Biochemist: A histidine sits among glutamates on a helix of our target, an HPt domain-containing protein from Gammaproteobacteria. How does the starting nanobody meet it?

The target's sequence is: MEAINIQFSVLQERYRNTMPEKRVVLEHAWELMCSDLKNPAGLKELFPLVHRLAGSASSYGFEHLGDAALRVHDILDRHRVRGGQLEPADVAALVHELKPQMEQLIQALALETDR

The nanobody starts as: QVQLVESGGGLVQAGGSLRLSCAASGIISSFSVMGWYRQAPGKERELVAGIGRSGTPLYYADSVKGRFTISRDNAKNTVYLQMNSLKPEDTAVYYCAALLAGEDFSHYWGQGTQVTVSS

The predicted pose of the binder on its target:
């Protein structure tokens, strides 16, 4: 019991220590999406990070972060980001819908890095 | 292939200043977030500051806010860390890095430059 709890705490702390990097890359990808609708680099960086957060954060005990990532992920799924290329007008619609959830996700990451 | 070369480290008294430079080459420096990490003896490497392609600072560790400034000169493909009001706790090897959102957050690292702050 005690050894298992110590091992989880170590894994949780290692996961938390990756959050500054995730925050920096996420904010940069989001800035690119918002400022350059024709540049696929922003979306290409954003989706894998959101996918990983949505799939892992709750498992390490970061449920608020995980929920925020899932909300972004669900929007990306509805726009079929995984399966294809988007026209600039479709990217603009995606950015508009994403904005409130992206702000919440970035804030959730910031809370974990600013503690 | 990415090459990162740090410079500007050295020995300085508490309260002093240093400016670190990182010359970047290769395709990745044009599109990546750049950052400065540090590793003190007995501690894990930590991200100190990060900057986006546009030159917008995106992150400062709480321990350096107000004292350190990250900046970027894209024409020279160089990233800087201005370190003011240095404290003995800032003693570490400082690494320049290119940060990517790959499968496990791939990093490209420089060799590091030693900063030593004496009391």
């Amino acid at each position: 019991m005690e050894a298992i709890n110590i091992q989880f705490s170590v894994l949780q702390e290692r996961y938390r220590n990756t959050m500054p990097e995730k925050r920096v890359v996420l904010e940069h990808a989001w800035e690119l999406m918002c400022s350059d609708l024709k540049n696929p680099a922003g979306l290409k960086e954003l989706f894998p990070l959101v996918h990983r957060l949505a799939g892992s954060a709750s498992s390490y005990g970061f449920e608020h972060l995980g929920d925020a990532a899932l909300r972004v992920h669900d929007i990306l799924d509805r726009h079929r980001v995984r399966g294809g290329q988007l026209e600039p007008a479709d990217v603009a619609a995606l950015v508009h819908e994403l904005k409130p959830q992206m702000e919440q996700l970035i804030q959730a990451l910031a809370l974990e890095t600013d503690r | 292939q990415v090459q990162l070369v740090e410079s500007g480290g050295g020995l300085v008294q508490a309260g002093g200043s240093l400016r670190l430079s990182c010359a970047a080459s290769g395709i990745i420096s044009s599109f990546s977030v750049m950052g400065w990490y540090r590793q003190a003896p007995g501690k894990e490497r930590e991200l100190v500051a990060g900057i986006g392609r546009s030159g917008t600072p995106l992150y400062y560790a709480d321990s350096v806010k107000g004292r350190f400034t990250i900046s970027r000169d894209n024409a020279k493909n160089t990233v800087y860390l201005q370190m003011n009001s240095l404290k003995p706790e800032d003693t570490a090897v400082y690494y320049c890095a290119a940060l990517l959102a790959g499968e496990d957050f791939s990093h490209y690292w420089g060799q590091g430059t030693q900063v030593t702050v004496s009391s």

Structural biologist: Structures and binding effects alike are computed here, not measured. Numbering is sequential along each chain, without an antibody scheme.

The nanobody's Val33 in CDR1, with Arg53 and Leu58 in CDR2, surrounds that histidine, His28. In CDR3, Leu99 and Phe105 cover target Glu21 and Val25, while the loop's backbone hydrogen-bonds to target Arg52. Nanobody Tyr37 and His107 hydrogen-bond to Glu21. Each mutant is made from the best nanobody so far, the incumbent, and compared with it.

Biochemist: What happens with Tyr59→Phe and Phe105→Glu?

Structural biologist: This mutant is predicted to bind worse. Tyr59, lying against target Pro20 and Val24, loses its hydroxyl. Phe105, which also reaches target Lys22 and Leu49, becomes an acid near Glu21. Repulsion is plausible, but the mutant has no reliable pose to confirm it.

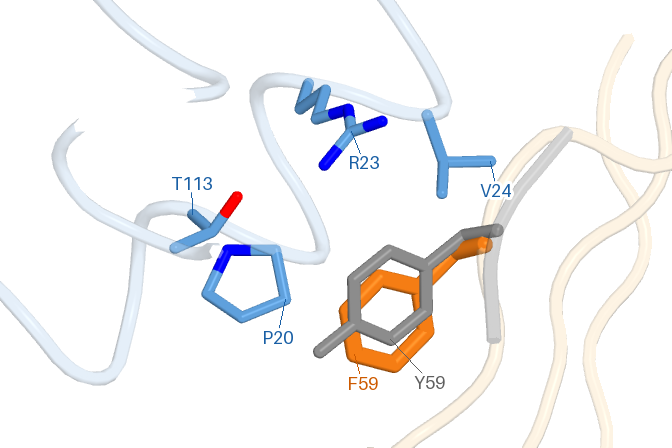
Tyr59→Phe, with the old side chain gray, the new one orange, and target Pro20, Arg23, Val24 and Thr113 blue. Each close-up shows one of several predicted models, with close polar atoms joined by dashes; only those that persist from model to model count as bonds in the text.

Biochemist: And Leu58→Gln, Leu99→Lys and Ala101→Tyr?

Structural biologist: Predicted binding is weaker. Leu58 and Leu99 cover target Val24 and Val25 respectively, and polar replacements may suit those valines poorly. Tyrosine adds bulk where Ala101 meets target Val25 and Glu45. The new contacts are uncertain.

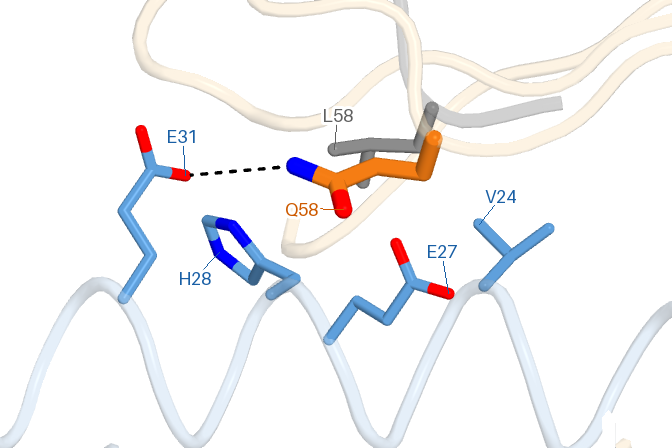
Leu58→Gln beside target Val24, Glu27, His28 and Glu31.

Biochemist: How about Arg53→Trp with Thr56→Ile?

Structural biologist: That is a predicted loss. Arg53 leans on target His28 and shares a backbone hydrogen bond with it, while Thr56 grazes target Glu31. Hydrophobic replacements may be awkward on this polar patch, though the mutant cannot be placed confidently.

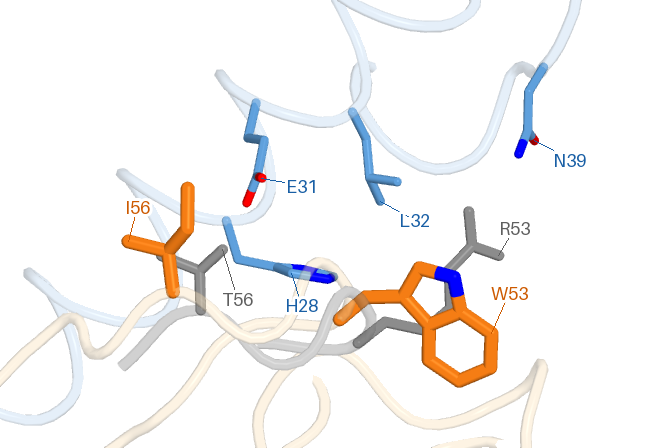
Arg53→Trp and Thr56→Ile near target His28, Glu31 and Leu32.

Biochemist: What of Leu58→Asn with Tyr59→Phe?

Structural biologist: The pair is predicted to diminish binding. Both original residues touch target Val24, and asparagine offers less nonpolar surface than leucine. Without a dependable structure or either mutation alone, I cannot separate that from the missing hydroxyl.

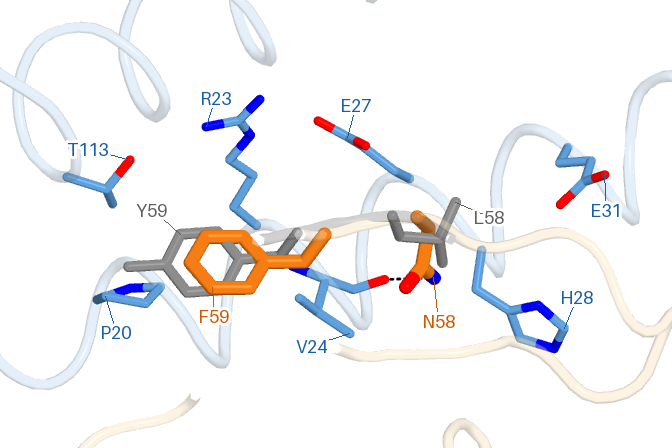
Leu58→Asn and Tyr59→Phe with target Pro20, Val24 and His28.

Biochemist: Take Val33→Thr, Thr56→His and Glu103→Ser.

Structural biologist: Predicted binding is weaker, and the pose is unresolved. Threonine introduces a hydroxyl where Val33 meets target Val24 and His28, which could be costly to bury. The other mutations might disturb Thr56's faint contact with target Glu31 or Glu103's backbone bond to target Arg52.

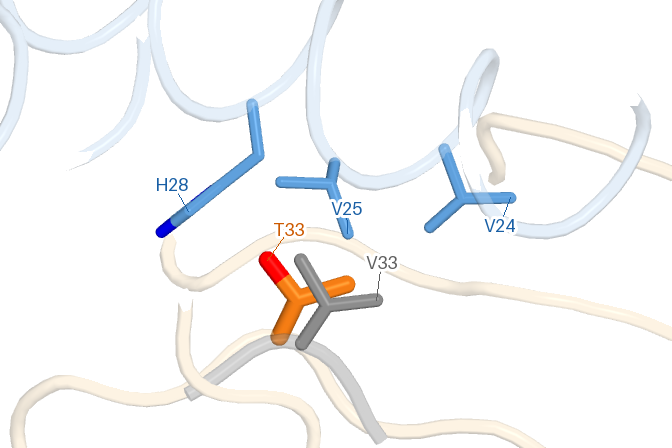
Val33→Thr beside target Val24, Val25 and His28.

Biochemist: What do Leu58→Phe, Ala101→Val and Phe105→Trp do?

Structural biologist: They bring a predicted loss. The original residues fit against the target around Val24 and Val25, and every replacement is larger. Crowding is a reasonable guess, but no trustworthy arrangement emerges.

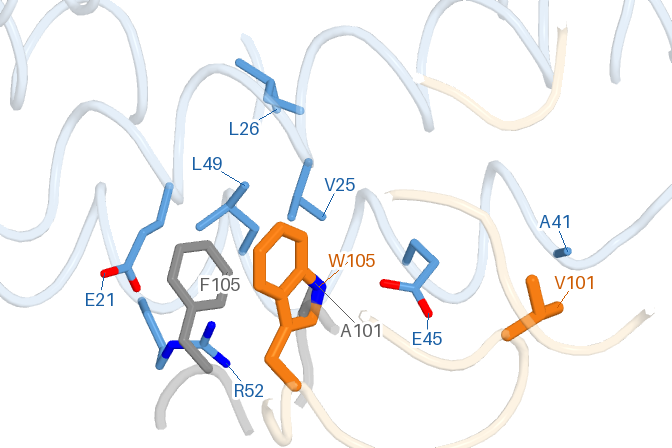
Phe105→Trp and Ala101→Val, laid onto the earlier design's pose, near target Glu21, Val25, Glu45 and Leu49.

Biochemist: And Tyr59→Arg alone?

Structural biologist: It is predicted to bind worse. The ring against target Pro20 and Val24 gives way to a flexible, charged chain, probably a poorer partner for nonpolar residues. Where the arginine settles is unclear.

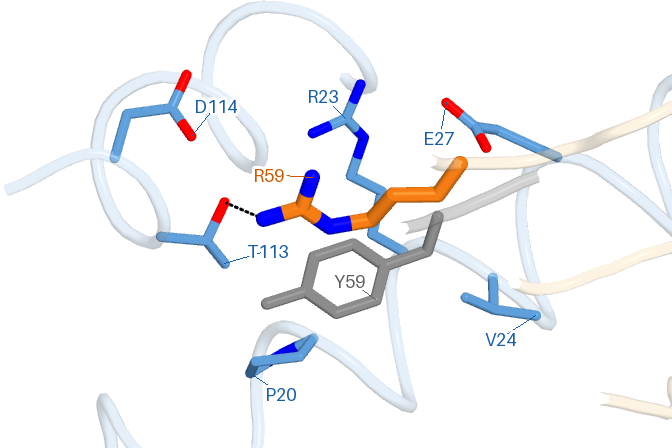
Tyr59→Arg with target Pro20, Arg23, Val24 and Asp114.

Biochemist: What about Tyr59→Leu?

Structural biologist: This too is a predicted loss, with no firm pose. Leucine is hydrophobic, so the surface at target Pro20 and Val24 may need tyrosine's flat shape or reach as well. The starting design remains the incumbent.

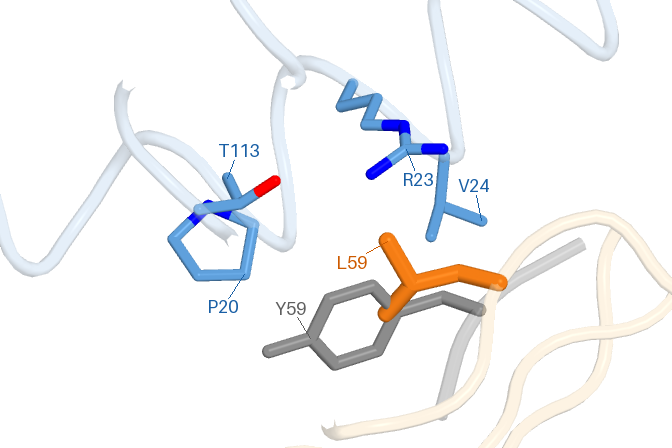
Tyr59→Leu with target Pro20, Arg23 and Val24.

Biochemist: What about Leu58→Ile?

Structural biologist: Predicted binding is far stronger, making this the incumbent. Leucine touches target Val24 and His28, whereas isoleucine holds no steady contact. Its neighbours engage instead: Thr56 hydrogen-bonds to target Glu31, and Pro57 settles against target Glu27 and His28. Isoleucine branches closer to the backbone, which may reposition this stretch of CDR2.

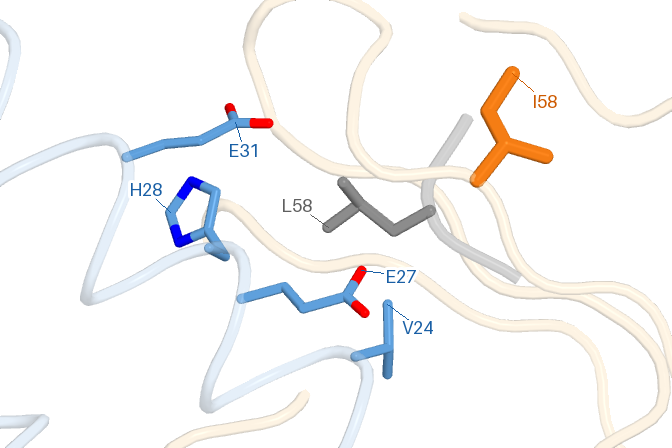
Leu58→Ile beside target Val24, Glu27, His28 and Glu31.

Biochemist: How do Gly50→Ser and Leu99→Pro fare?

Structural biologist: They are predicted to diminish binding. Position 50 only brushes target Val24 either way. Proline keeps Leu99's contact with target Glu21 but loses Val25, and nanobody Tyr59 and Ala101 leave target Val24 and Glu45. Poorer coverage of the valines may outweigh new contacts with target Arg52 and Thr18.

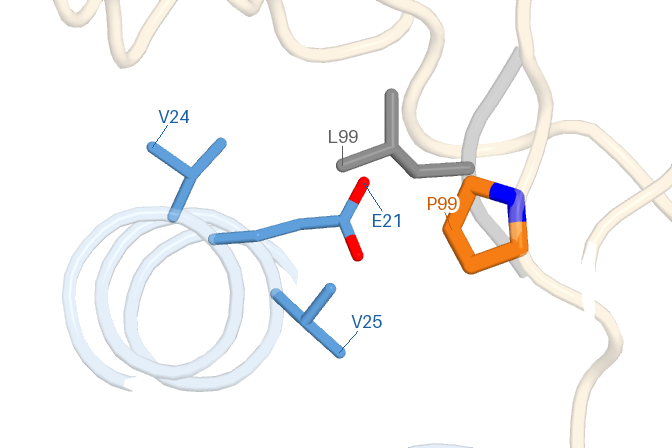
Leu99→Pro with target Glu21, Val24 and Val25.

Biochemist: And Thr56→Arg with His107→Arg?

Structural biologist: The mutant is predicted to bind worse. Hydrogen bonds become salt bridges, from Arg56 to target Glu31 and from Arg107 to target Glu21. Nanobody Ile58 gains contacts as Pro57 loses them. The charges look complementary, so the contacts do not readily explain this result.

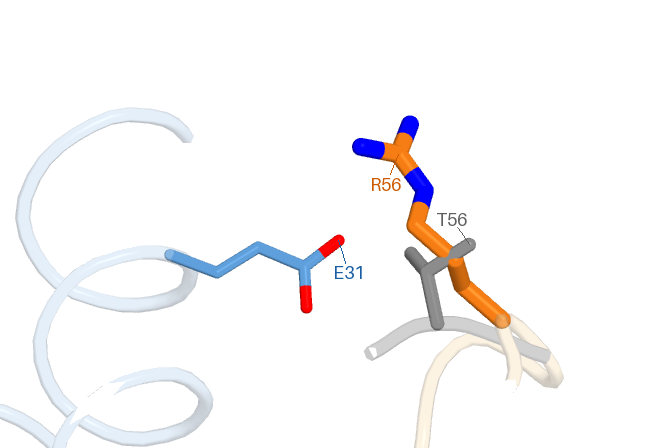
Thr56→Arg beside target Glu31.

Biochemist: Consider Gly102→Phe, Phe105→His and His107→Glu.

Structural biologist: The predicted loss is large, and no credible complex emerges. Glutamate replaces a hydrogen-bond partner of target Glu21 and could repel it. Histidine offers target Val25 a more polar neighbour, and phenylalanine adds bulk where Gly102's backbone bonds to target Arg52. Any of these might contribute.

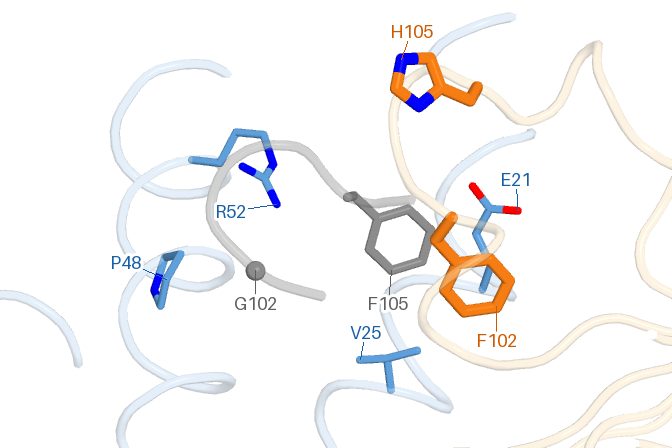
Gly102→Phe and Phe105→His, laid onto the earlier design's pose, with target Glu21, Val25, Pro48 and Arg52.

Biochemist: What comes of Val33→Pro, Arg53→Ser and Phe105→Ile?

Structural biologist: Together they are predicted to boost binding greatly, and all three carry forward. Pro33 keeps target His28 while giving up Val24 and Val25. Where the incumbent's Arg53 only skims His28, Ser53 sits against it, hydrogen-bonding through backbone and side chain. Ile105 retains target Glu21 and Val25 and adds Lys22.

Elsewhere, nanobody Ser54 gains a hydrogen bond to target Glu31, though Glu103 loses its backbone bond to target Arg52. A closer polar fit around His28 may help, but no single mutation can take the credit.

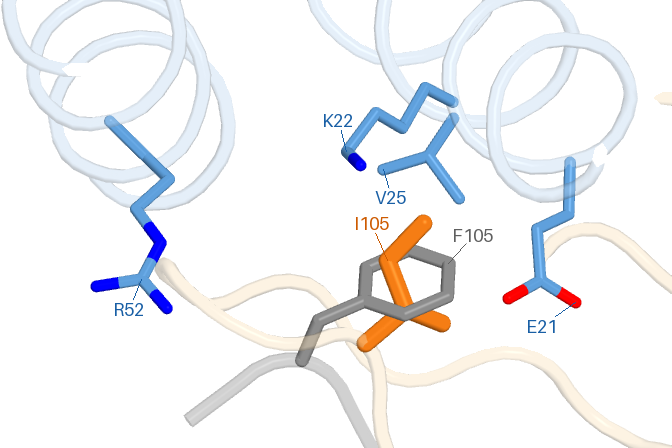
Phe105→Ile with target Glu21, Lys22, Val25 and Arg52.

Biochemist: And Pro57→Ile, Tyr59→Arg and Ile105→Leu?

Structural biologist: Predicted binding is far weaker. The mutant removes a rigid proline from target Glu27 and His28, takes the ring away from target Pro20, Arg23 and Val24, and alters the branching beside Val25. Its placement is uncertain, although the result agrees with the earlier predicted loss for Tyr59→Arg alone.

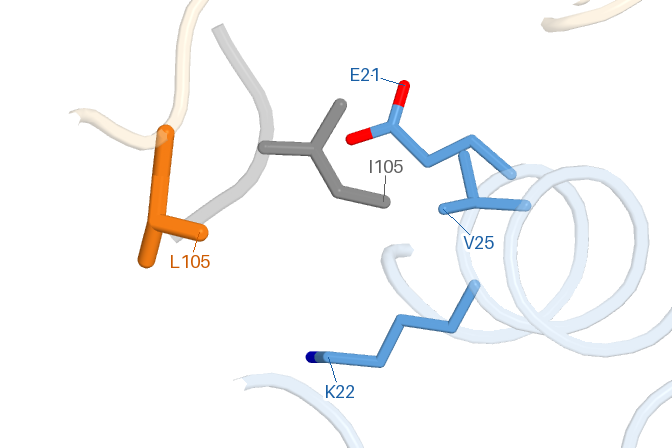
Ile105→Leu, laid onto the earlier design's pose, near target Glu21, Lys22 and Val25.

Biochemist: What does Gly102→Glu do by itself?

Structural biologist: It is predicted to bind much worse. Glycine lightly touches target Pro48 and Leu49, while glutamate forms a salt bridge with target Arg52. However, nanobody Ser54, Leu99 and Glu103 lose their respective contacts with target Glu31, Val25 and Pro48. Glycine's size or flexibility may allow a fit worth more than the new charge pair.

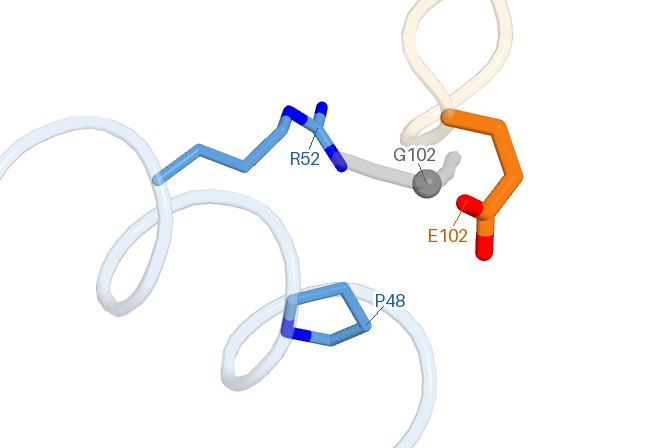
Gly102→Glu beside target Pro48 and Arg52.

Biochemist: How about Gly52→Ser with Thr56→Arg?

Structural biologist: That is a predicted gain, and it becomes the incumbent. Nanobody Gly52 hardly reaches target His28, but serine rests against it and hydrogen-bonds to target Glu31. Arg56 replaces threonine's hydrogen bond with salt bridges to target Glu27 and Glu31. Nanobody Ile58 now meets target Arg23, Val24 and Glu27, while Pro57 disengages and Tyr59 leaves Val24.

Arginine plausibly suits this acidic patch, yet it also appears in an earlier predicted loss, so the accompanying residues seem to matter.

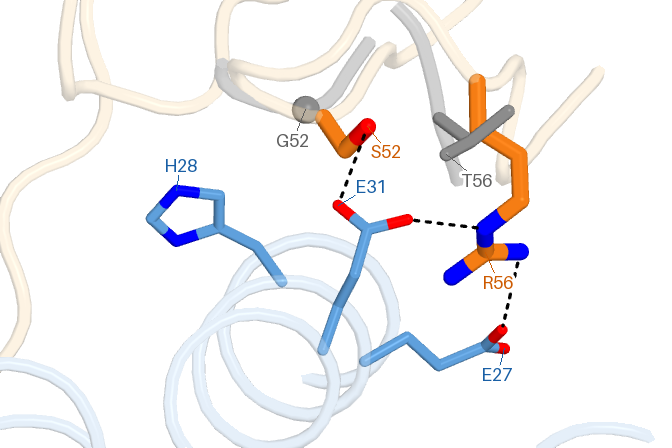
Thr56→Arg and Gly52→Ser with target Glu27, His28 and Glu31.

Biochemist: What of Ser52→Trp and Gly102→Leu?

Structural biologist: They are predicted to diminish binding sharply, leaving no convincing pose. Tryptophan removes the hydroxyl that bonds to target Glu31 and may crowd His28. Leucine adds bulk near target Pro48 and Leu49, where glycine may again fit more easily.

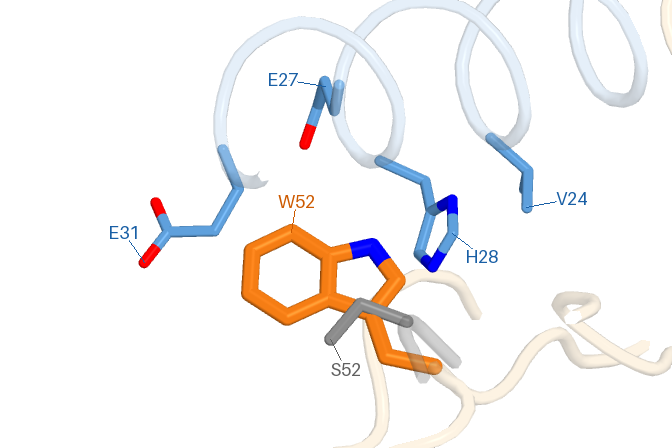
Ser52→Trp near target Val24, Glu27, His28 and Glu31.

Biochemist: And Pro33→Val with Ser53→Trp?

Structural biologist: Predicted binding is weaker. Valine keeps target His28 and regains Val24. Tryptophan trades serine's hydrogen bond to His28 for a backbone one, touches target His28, Leu32 and Ser35, and bonds to Glu31. Meanwhile, nanobody Leu99 leaves Val24, and Glu103 exchanges its packing against target Pro48 and Arg52 for a backbone bond to the latter. Those shifts might matter, but the contacts give no clear explanation.

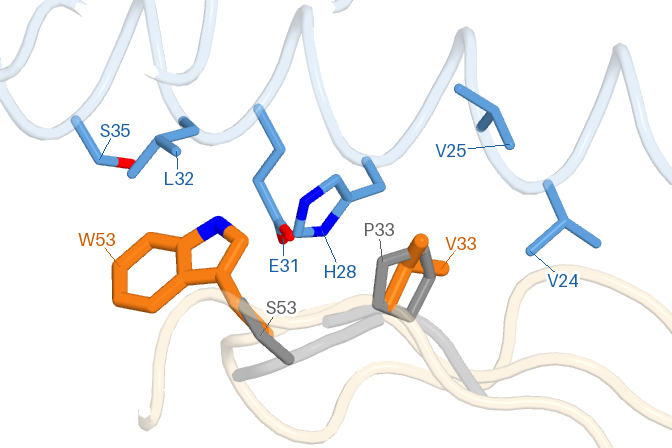
Ser53→Trp and Pro33→Val with target Val24, His28, Glu31, Leu32 and Ser35.

Biochemist: Which design comes out best overall?

Structural biologist: The one carrying Val33→Pro, Gly52→Ser, Arg53→Ser, Thr56→Arg, Leu58→Ile and Phe105→Ile. It is predicted to bind far better than the start, with a confidently modelled interface.

Its sequence is: QVQLVESGGGLVQAGGSLRLSCAASGIISSFSPMGWYRQAPGKERELVAGISSSGRPIYYADSVKGRFTISRDNAKNTVYLQMNSLKPEDTAVYYCAALLAGEDISHYWGQGTQVTVSS

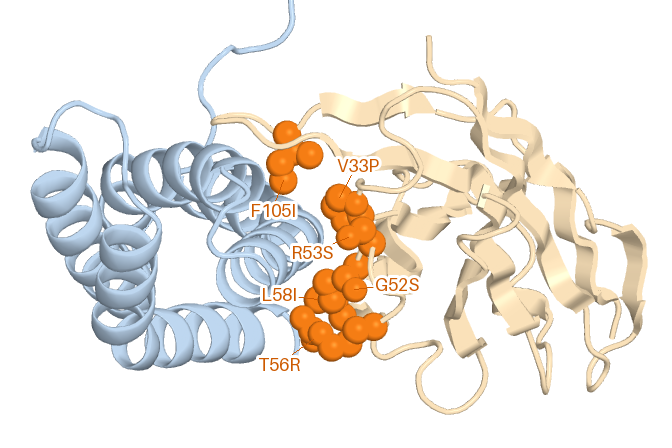
The whole final complex, with the target pale blue, the nanobody pale orange, and side chains that differ from the start as orange spheres.

Biochemist: So what does this target want from a binder?

Structural biologist: Around target His28, Glu27 and Glu31, the predictions favor compact residues and hydrogen-bond donors beside a positive charge: the nanobody's Pro33, serines at 52 to 54, and Arg56. The mutations there are supported as combinations.

Along the target helix from Pro20 to Val25, they favor well-fitted nonpolar surfaces from nanobody Leu47, Ile58, Tyr59, Leu99 and Ile105. Single mutations directly support isoleucine at 58 and tyrosine at 59. The favored design also keeps Tyr37 and His107 hydrogen-bonded to target Glu21, and pairs its Asp104 and Lys65 with target Arg52 and Asp114.

The predictions argue against replacing nanobody Tyr59 or Gly102. More tentatively, since the mutations come in groups, they disfavor tryptophan at 52 or 53, polar residues at 58, 99 or 105, and acids facing target Glu21. An added salt bridge is not enough for a predicted gain, so weigh it against the fit of the whole interface.